Researcher: How does a nanobody grip a surface where greasy helical side chains lie among charged and polar groups? That is the problem posed by the sulfurtransferase complex subunit TusB from a Halieaceae bacterium.

Target: MILHLLHNPALYRDCAALLTEHDTLLLLDDATDDTFIRSLTHLPCAVKVLDSADSRTKGQPLEPQRITVDEWVRLVIAHRHSMTWG

Starting nanobody: QVQLQESGGGLVQAGGSLRLSCAASGRTSSLLIMGWFRQAPGKEREFVAAVLTKYGNTYYADSVKGRFTISRDNAKNTVFLQMNSLKPEDTAVYYCAGAKRLSGGFDEDGYDYWGKGTQVTVSS

This is the structural model for those sequences.
């Protein structure tokens, strides 16, 4: 079980190729952009995004779970293995 | 490159207080996390406290909660550790540490940059 930390949308293609159903994808920094998130389709695992006060996620094919900074820290602590993208 | 420099260590009686400082220089805007570790003689280096520099959230080891407070200055290039109600068990070399990314939780392997350490000695 791997936590994938995607900071840069430009690395999404490479990141997505490694995802398994047992992994988690966390969207951070530039990857929290609504235009990028709206472009996402079916993925094999849970997708989470660091919450933003201005985020608008309605009407998209995939709706990531929004998480707080403290939840982000807890995810990192809970995973023995993580991969950072950007 | 980021360079970390600790100060404020010394000898103090049990029940006393000390304030440690850690000045960061270089490409400090890349730091996401800054914190403190300590190593007592014959023991492994252990986590003490950390702050997420961009977000302000703070985290503490159970052994220091309620006694130690981590903070940053307004310029956000200096991190402080206020240590109150000190005990002989707090005697250790204290290290400032920093990381660009939050990975591996608060294990020392998740930190990229380390200071040289400052001695804190708490006498009974």
């Amino acid at each position: 079980m791997i936590l994938h930390l995607l900071h840069n949308p430009a690395l999404y293609r490479d990141c997505a190729a490694l995802l398994t159903e047992h992994d988690t994808l966390l969207l951070l920094d530039d990857a929290t952009d609504d235009t990028f998130i709206r472009s996402l389709t079916h993925l094999p695992c849970a997708v989470k995004v660091l919450d933003s006060a201005d985020s608008r996620t309605k009407g998209q094919p995939l709706e990531p779970q929004r998480i707080t900074v403290d939840e982000w820290v807890r995810l990192v602590i809970a995973h023995r293995h993580s991969m950072t993208w950007g | 490159q980021v360079q970390l420099q600790e100060s404020g260590g010394g000898l103090v009686q049990a029940g006393g207080s000390l304030r440690l400082s850690c000045a960061a220089s270089g490409r400090t805007s890349s730091l996401l996390i800054m914190g403190w570790f300590r190593q007592a003689p014959g023991k492994e280096r252990e986590f003490v406290a950390a702050v997420l520099t961009k977000y302000g959230n703070t985290y503490y080891a159970d052994s220091v909660k309620g006694r130690f407070t981590i903070s940053r200055d307004n310029a956000k290039n200096t991190v402080f550790l206020q240590m109150n109600s000190l005990k002989p068990e707090d005697t250790a070399v204290y290290y400032c540490a920093g990381a660009k990314r939050l990975s591996g939780g608060f294990d020392e392997d998740g930190y990229d940059y380390w200071g040289k350490g400052t001695q804190v000695t708490v006498s009974s």

Modeller: Every structure and binding outcome here is computed, not measured. Numbering runs sequentially along each chain, with no antibody scheme. Mutations are always in the nanobody, and each step is compared with the best design so far.

Researcher: In CDR3, S103 grazes the target's V76 and S82, and G104 grazes V76. Judge S103T/G104R: does binding drop?

Modeller: No, it is predicted to climb, so both carry forward. T103 makes a backbone hydrogen bond to the target's S82, R104 brushes V76 and R80, and the nanobody's R101 gains a salt bridge to D29. These polar links may help, but neither mutation can be credited alone.

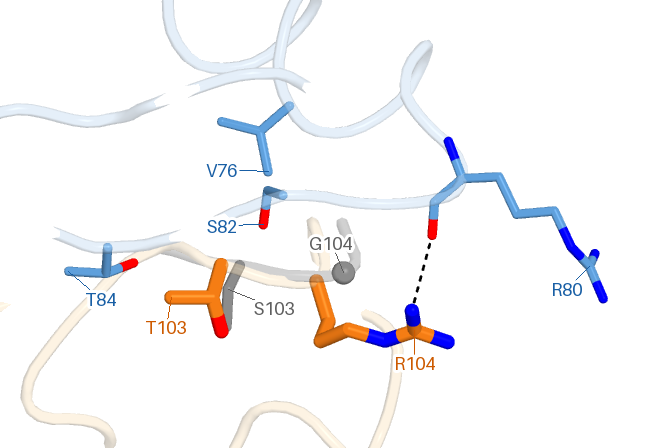
S103T/G104R near V76, R80, S82 and T84, with old side chains gray, new ones orange and target residues blue. The close-ups each come from a single predicted structure, whose polar contacts are dashed; the discussion ignores those that don't recur across predictions.

Researcher: Besides that bridge, R101 rests on the target's H7 and T84 and hydrogen-bonds to the G86 backbone. Does R101E improve or spoil binding?

Modeller: It spoils predicted binding badly. Glutamate touches the target's L5 and T84 and hydrogen-bonds to H7, but loses D29 and G86. A shorter, negative side chain probably cannot replace arginine's reach and hydrogen-bond donors.

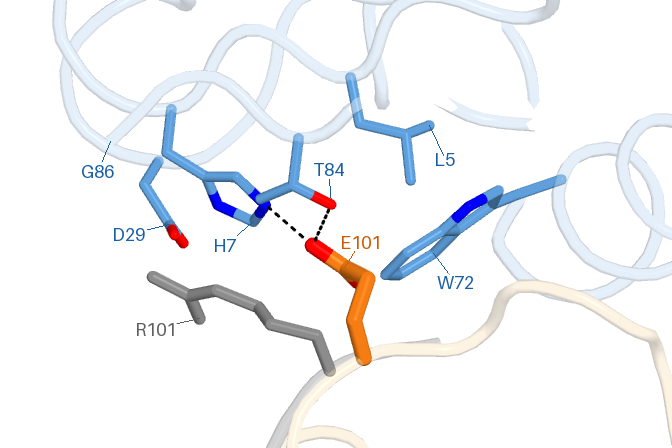
R101E among target residues H7, D29, T84 and G86.

Researcher: Y59 in CDR2 hydrogen-bonds to the target's D70 and lies against V73. Y59P: keep or toss?

Modeller: Toss; predicted binding is far worse, with no reliable placement of the nanobody. Proline lacks the aromatic ring and hydroxyl, and may also distort the backbone.

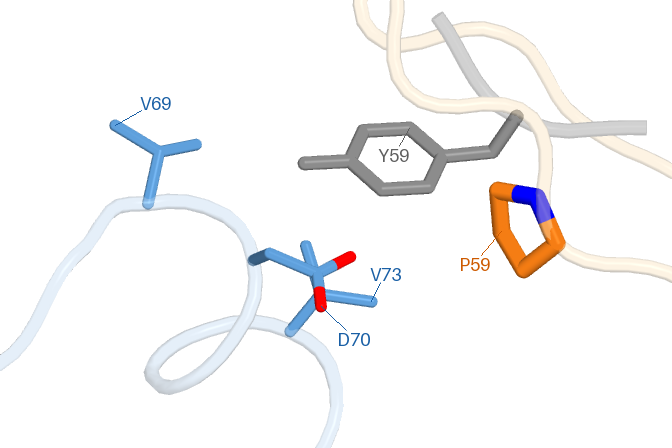
Y59P beside target residues V69, D70 and V73.

Researcher: N57 in CDR2 touches the target's V69 and hydrogen-bonds to D70, while R101 holds H7, D29, T84 and G86. Describe the effect of N57W/R101N.

Modeller: Predicted affinity falls steeply. W57 keeps its contacts and adds V73, but N101 retains only T84. The nanobody's Y59 loses D70 and V73, and its L102 loses W72. Tryptophan may crowd its neighbour, though losing arginine could suffice.

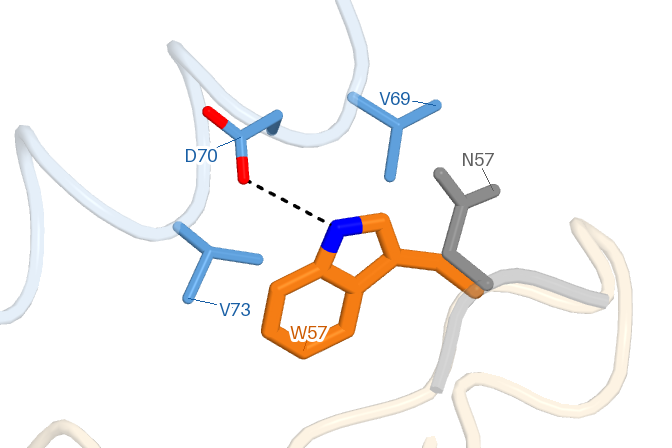
N57W beside target residues V69, D70 and V73.

Researcher: L31 in CDR1 has no stable contact, and R104 brushes the target's V76 and R80. Is L31F/R104I worth it?

Modeller: Probably not; binding is predicted to fall. F31 finds no partner either, and I104 only grazes V76. Such faint contacts explain little.

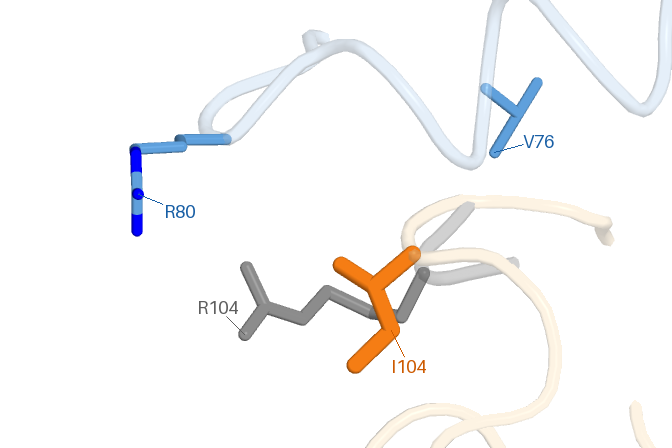
R104I near target residues V76 and R80.

Researcher: D107 in CDR3 has no lasting hold on the target. Say we introduce D107R. Gain, loss or no real change?

Modeller: A predicted gain, and it carries forward. R107 only skims the target's R80, hardly an attractive pairing. The benefit may be indirect, since the nanobody's T103 now nestles against S82 and hydrogen-bonds to T84. R101 loses its bridge to D29, so that link appears dispensable.

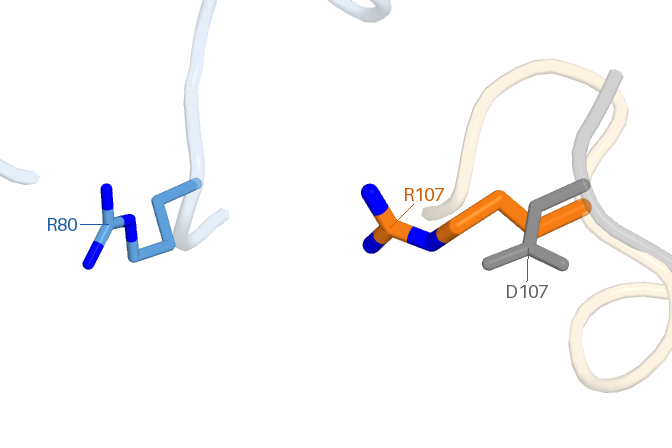
D107R near the target's R80.

Researcher: I33 in CDR1 makes no consistent contact, while L102 in CDR3 covers the target's W72, V73 and V76. Judge I33L/L102M: does binding drop?

Modeller: No, it climbs in the prediction, and both join the best design so far. L33 still lacks a partner, and M102 covers the same residues. Flexible methionine may fit this hydrophobic patch better, but the contacts show neither why the pair helps nor which mutation matters.

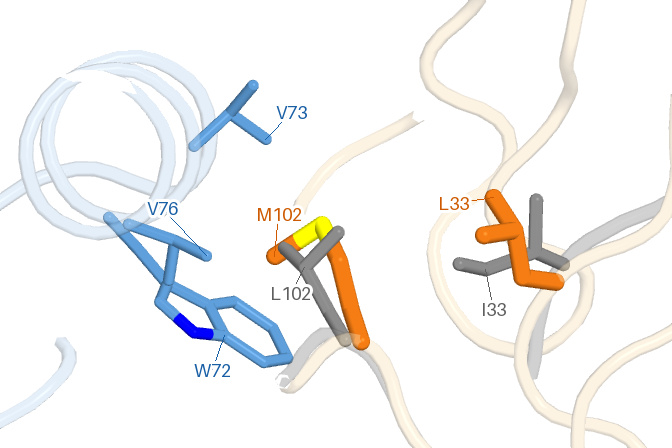
L102M and I33L, with target residues W72, V73 and V76.

Researcher: Y55 in CDR2 lies against the target's L50, V69 and W72, and R101 still holds H7, T84 and G86. Does Y55V/R101K improve or spoil binding?

Modeller: It spoils predicted binding severely, leaving no trustworthy arrangement. Valine is probably too small to span the patch, and lysine keeps arginine's charge without its broad hydrogen-bonding head. Either could be responsible.

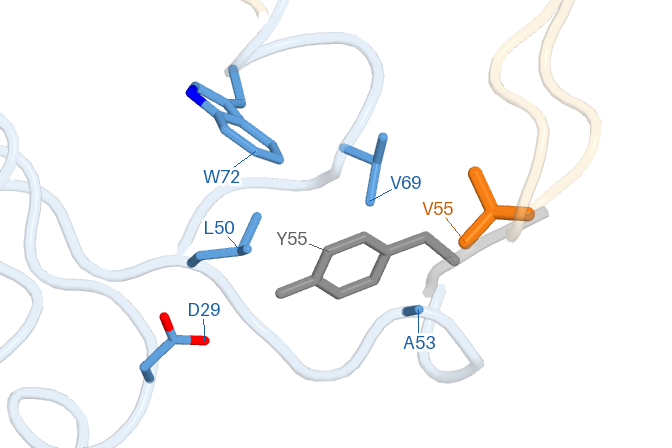
Y55V near target residues L50, V69 and W72.

Researcher: L32 in CDR1 leans on the target's W72. L32M: keep or toss?

Modeller: Either would do, as predicted binding is about the same, so leucine stays. Methionine keeps W72 and also reaches the target's H7, a reminder that extra contact need not bring a benefit.

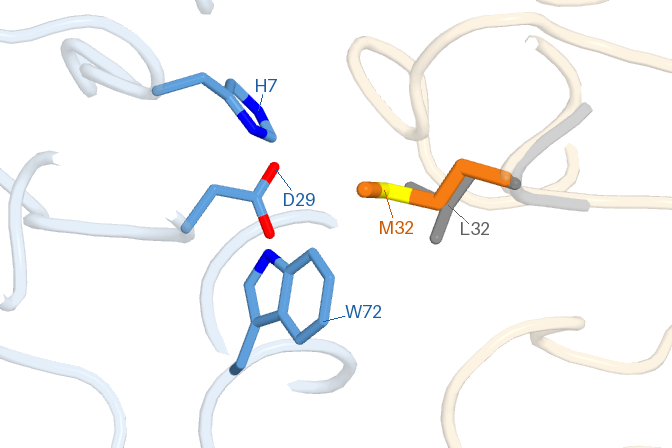
L32M near target residues H7 and W72.

Researcher: F106 in CDR3 sits on the target's V73 and I77. Describe the effect of F106P.

Modeller: Predicted affinity falls sharply, and the docking becomes uncertain. Proline likely leaves those hydrophobic helix residues uncovered and may bend the loop.

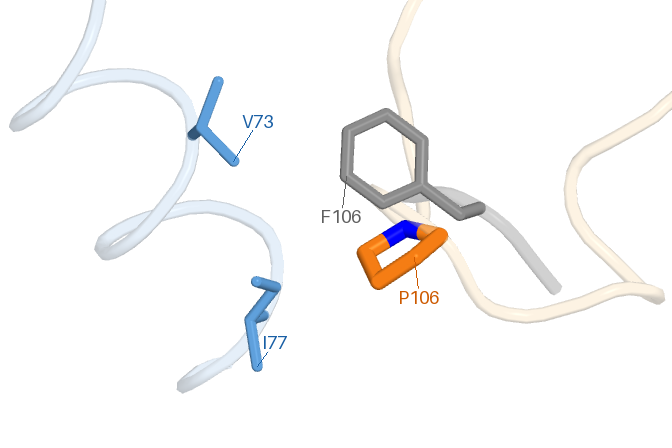
F106P beside target residues V73 and I77.

Researcher: N57 touches the target's V69 and hydrogen-bonds to D70, and R107 skims R80. Is N57M/R107E worth it?

Modeller: Probably not; weaker binding is expected. M57 touches V69 and D70 without the hydrogen bond, and E107 forms no stable contact, despite being opposite in charge to R80. The missing bond and the return of an acid at 107 may both cost something.

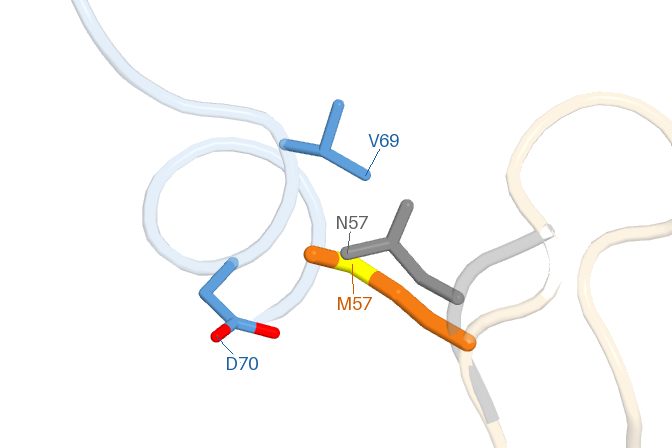
N57M beside target residues V69 and D70.

Researcher: Y59 engages the target's D70 and V73, and F106 covers V73 and I77. Say we introduce Y59H/F106V. Gain, loss or no real change?

Modeller: A large predicted loss, with no dependable binding mode. Both side chains shrink, plausibly weakening the hold around the target's V73 from two sides.

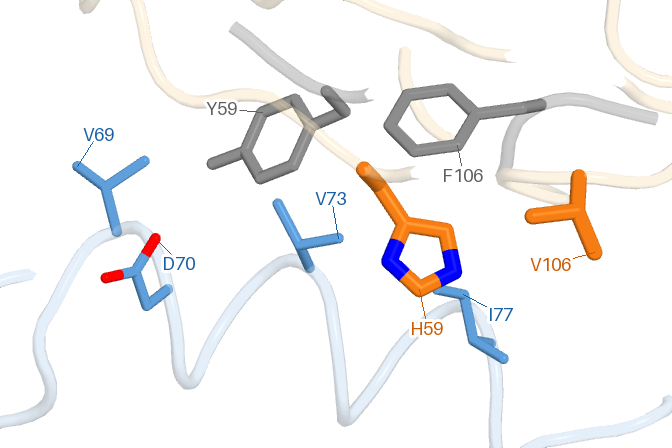
Y59H/F106V around target residues D70, V73 and I77.

Researcher: Y55 spans the target's L50, V69 and W72, while Y59 holds D70 and V73. Judge Y55H/Y59F: does binding drop?

Modeller: Yes, predicted binding drops a long way. H55 misses L50, and F59, lacking the hydroxyl, keeps V73 but loses D70. The nanobody's T103 also shifts, trading its T84 hydrogen bond for an S82 backbone bond and contact with L5. Aromatic rings alone seem insufficient, though the two effects cannot be separated.

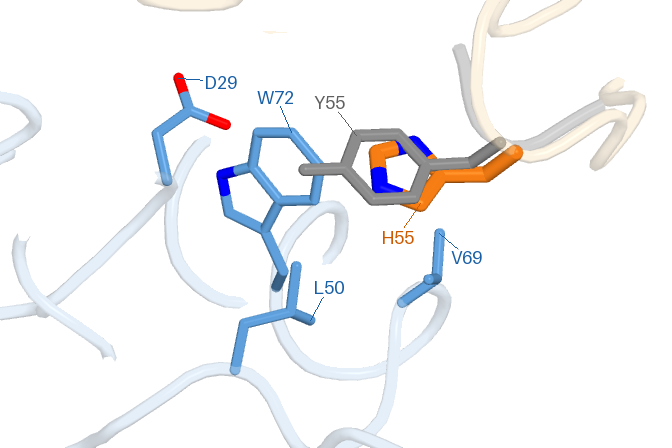
Y55H near target residues L50, V69 and W72.

Researcher: Y59 and F106 share the target's V73, reaching D70 and I77 respectively. Does Y59I/F106Y improve or spoil binding?

Modeller: It spoils predicted binding heavily, and no convincing complex emerges. Isoleucine cannot hydrogen-bond to D70 through its side chain, while tyrosine may bring a hydroxyl into greasy surroundings. The pair does not show whether F106Y alone is tolerated.

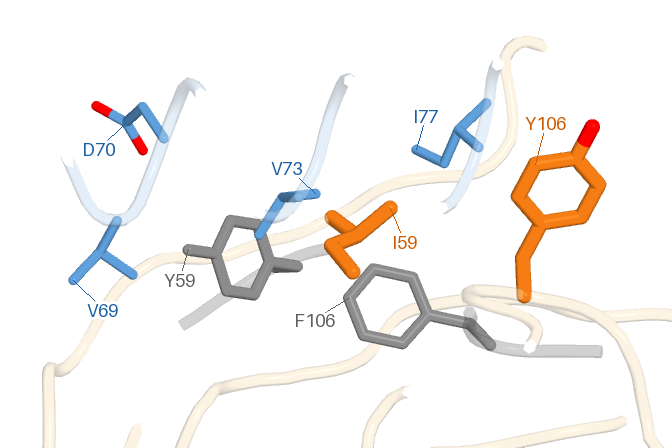
Y59I/F106Y around target residues D70, V73 and I77.

Researcher: Y55 covers the target's L50, V69 and W72, and G105 in CDR3 just brushes V76. Y55K/G105Y: keep or toss?

Modeller: Toss; modelled binding is much worse and the placement unreliable. Lysine would bring charge to a hydrophobic patch, and tyrosine may not fit where glycine sits.

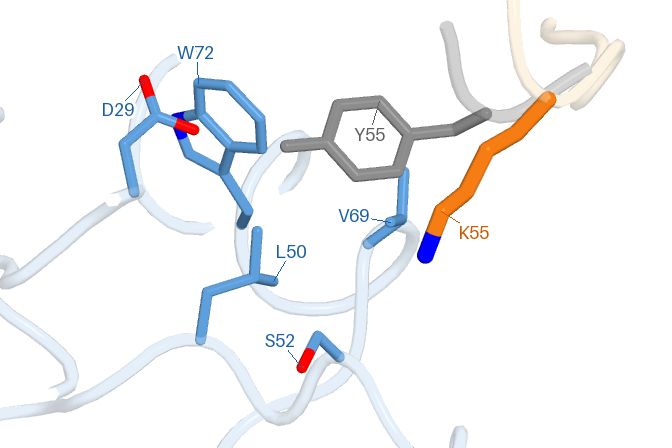
Y55K near target residues L50, V69 and W72.

Researcher: K54 in CDR2 forms a salt bridge with the target's D29, and R101 holds H7, T84 and G86. Describe the effect of K54N/R101T.

Modeller: Predicted affinity falls steeply. N54 has no stable partner, and T101 keeps only T84. Shorter, neutral side chains apparently cannot reach across this polar region, though each one's share is unknown.

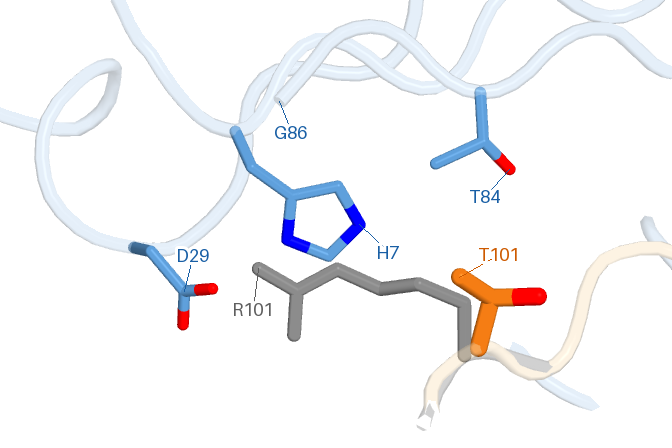
R101T near target residues H7, D29, T84 and G86.

Researcher: G105 only brushes the target's V76. Is G105D worth it?

Modeller: Probably not; a large fall is predicted, with no credible docking. Aspartate would put charge near a hydrophobic surface, and the loop may need glycine's small size or backbone freedom. Slight contact does not make a position free to change.

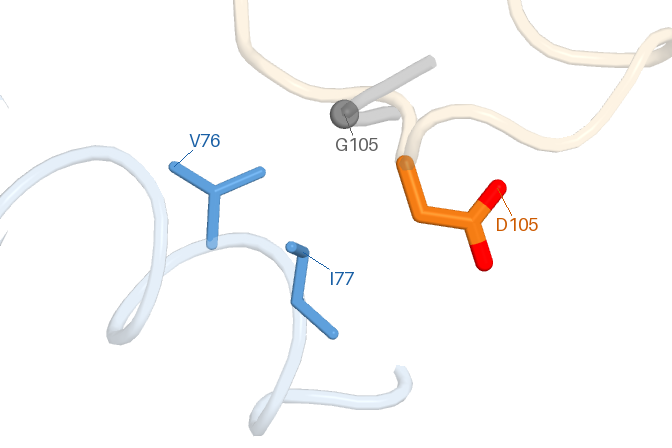
G105D near target residues V76 and I77.

Researcher: Y55 rests on the target's L50, V69 and W72. Say we introduce Y55M. Gain, loss or no real change?

Modeller: A large predicted loss. Methionine keeps V69 and W72 but misses L50. The nanobody's K54 loses its bridge to D29, and T103 shifts toward L5, giving up its T84 hydrogen bond. Tyrosine's broad ring probably helps seat the whole interface, which hydrophobicity alone does not achieve.

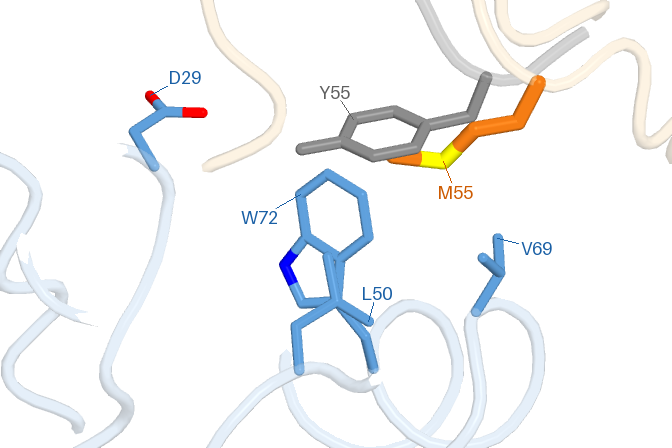
Y55M near target residues D29, L50, V69 and W72.

Researcher: Which design is best overall?

Modeller: The one carrying I33L/L102M/S103T/G104R/D107R. It is predicted to bind far better than the start, with a confidently modelled interface.

Final sequence: QVQLQESGGGLVQAGGSLRLSCAASGRTSSLLLMGWFRQAPGKEREFVAAVLTKYGNTYYADSVKGRFTISRDNAKNTVFLQMNSLKPEDTAVYYCAGAKRMTRGFREDGYDYWGKGTQVTVSS

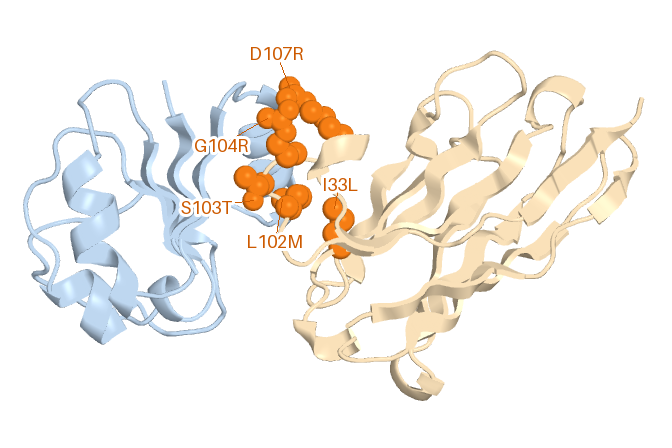
The final complex, with the target pale blue, the nanobody pale orange and side chains differing from the start as orange spheres.

Researcher: What does this target want from a binder?

Modeller: The predictions favor hydrophobic cover for its helix: the nanobody's Y55 across L50, V69 and W72, M102 over W72, V73 and V76, F106 on V73 and I77, and leucine or methionine at 32 against W72. Around that, they favor well-placed polar partners: the nanobody's N57 and Y59 for D70, K54 for D29, R101 for H7, T84 and the G86 backbone, and T103 for S82 and T84. They also favor glycine at 105 and arginine at 107. They disfavor acids at 101, 105 and 107, proline at 59 or 106, and giving up tyrosine at 55 or 59.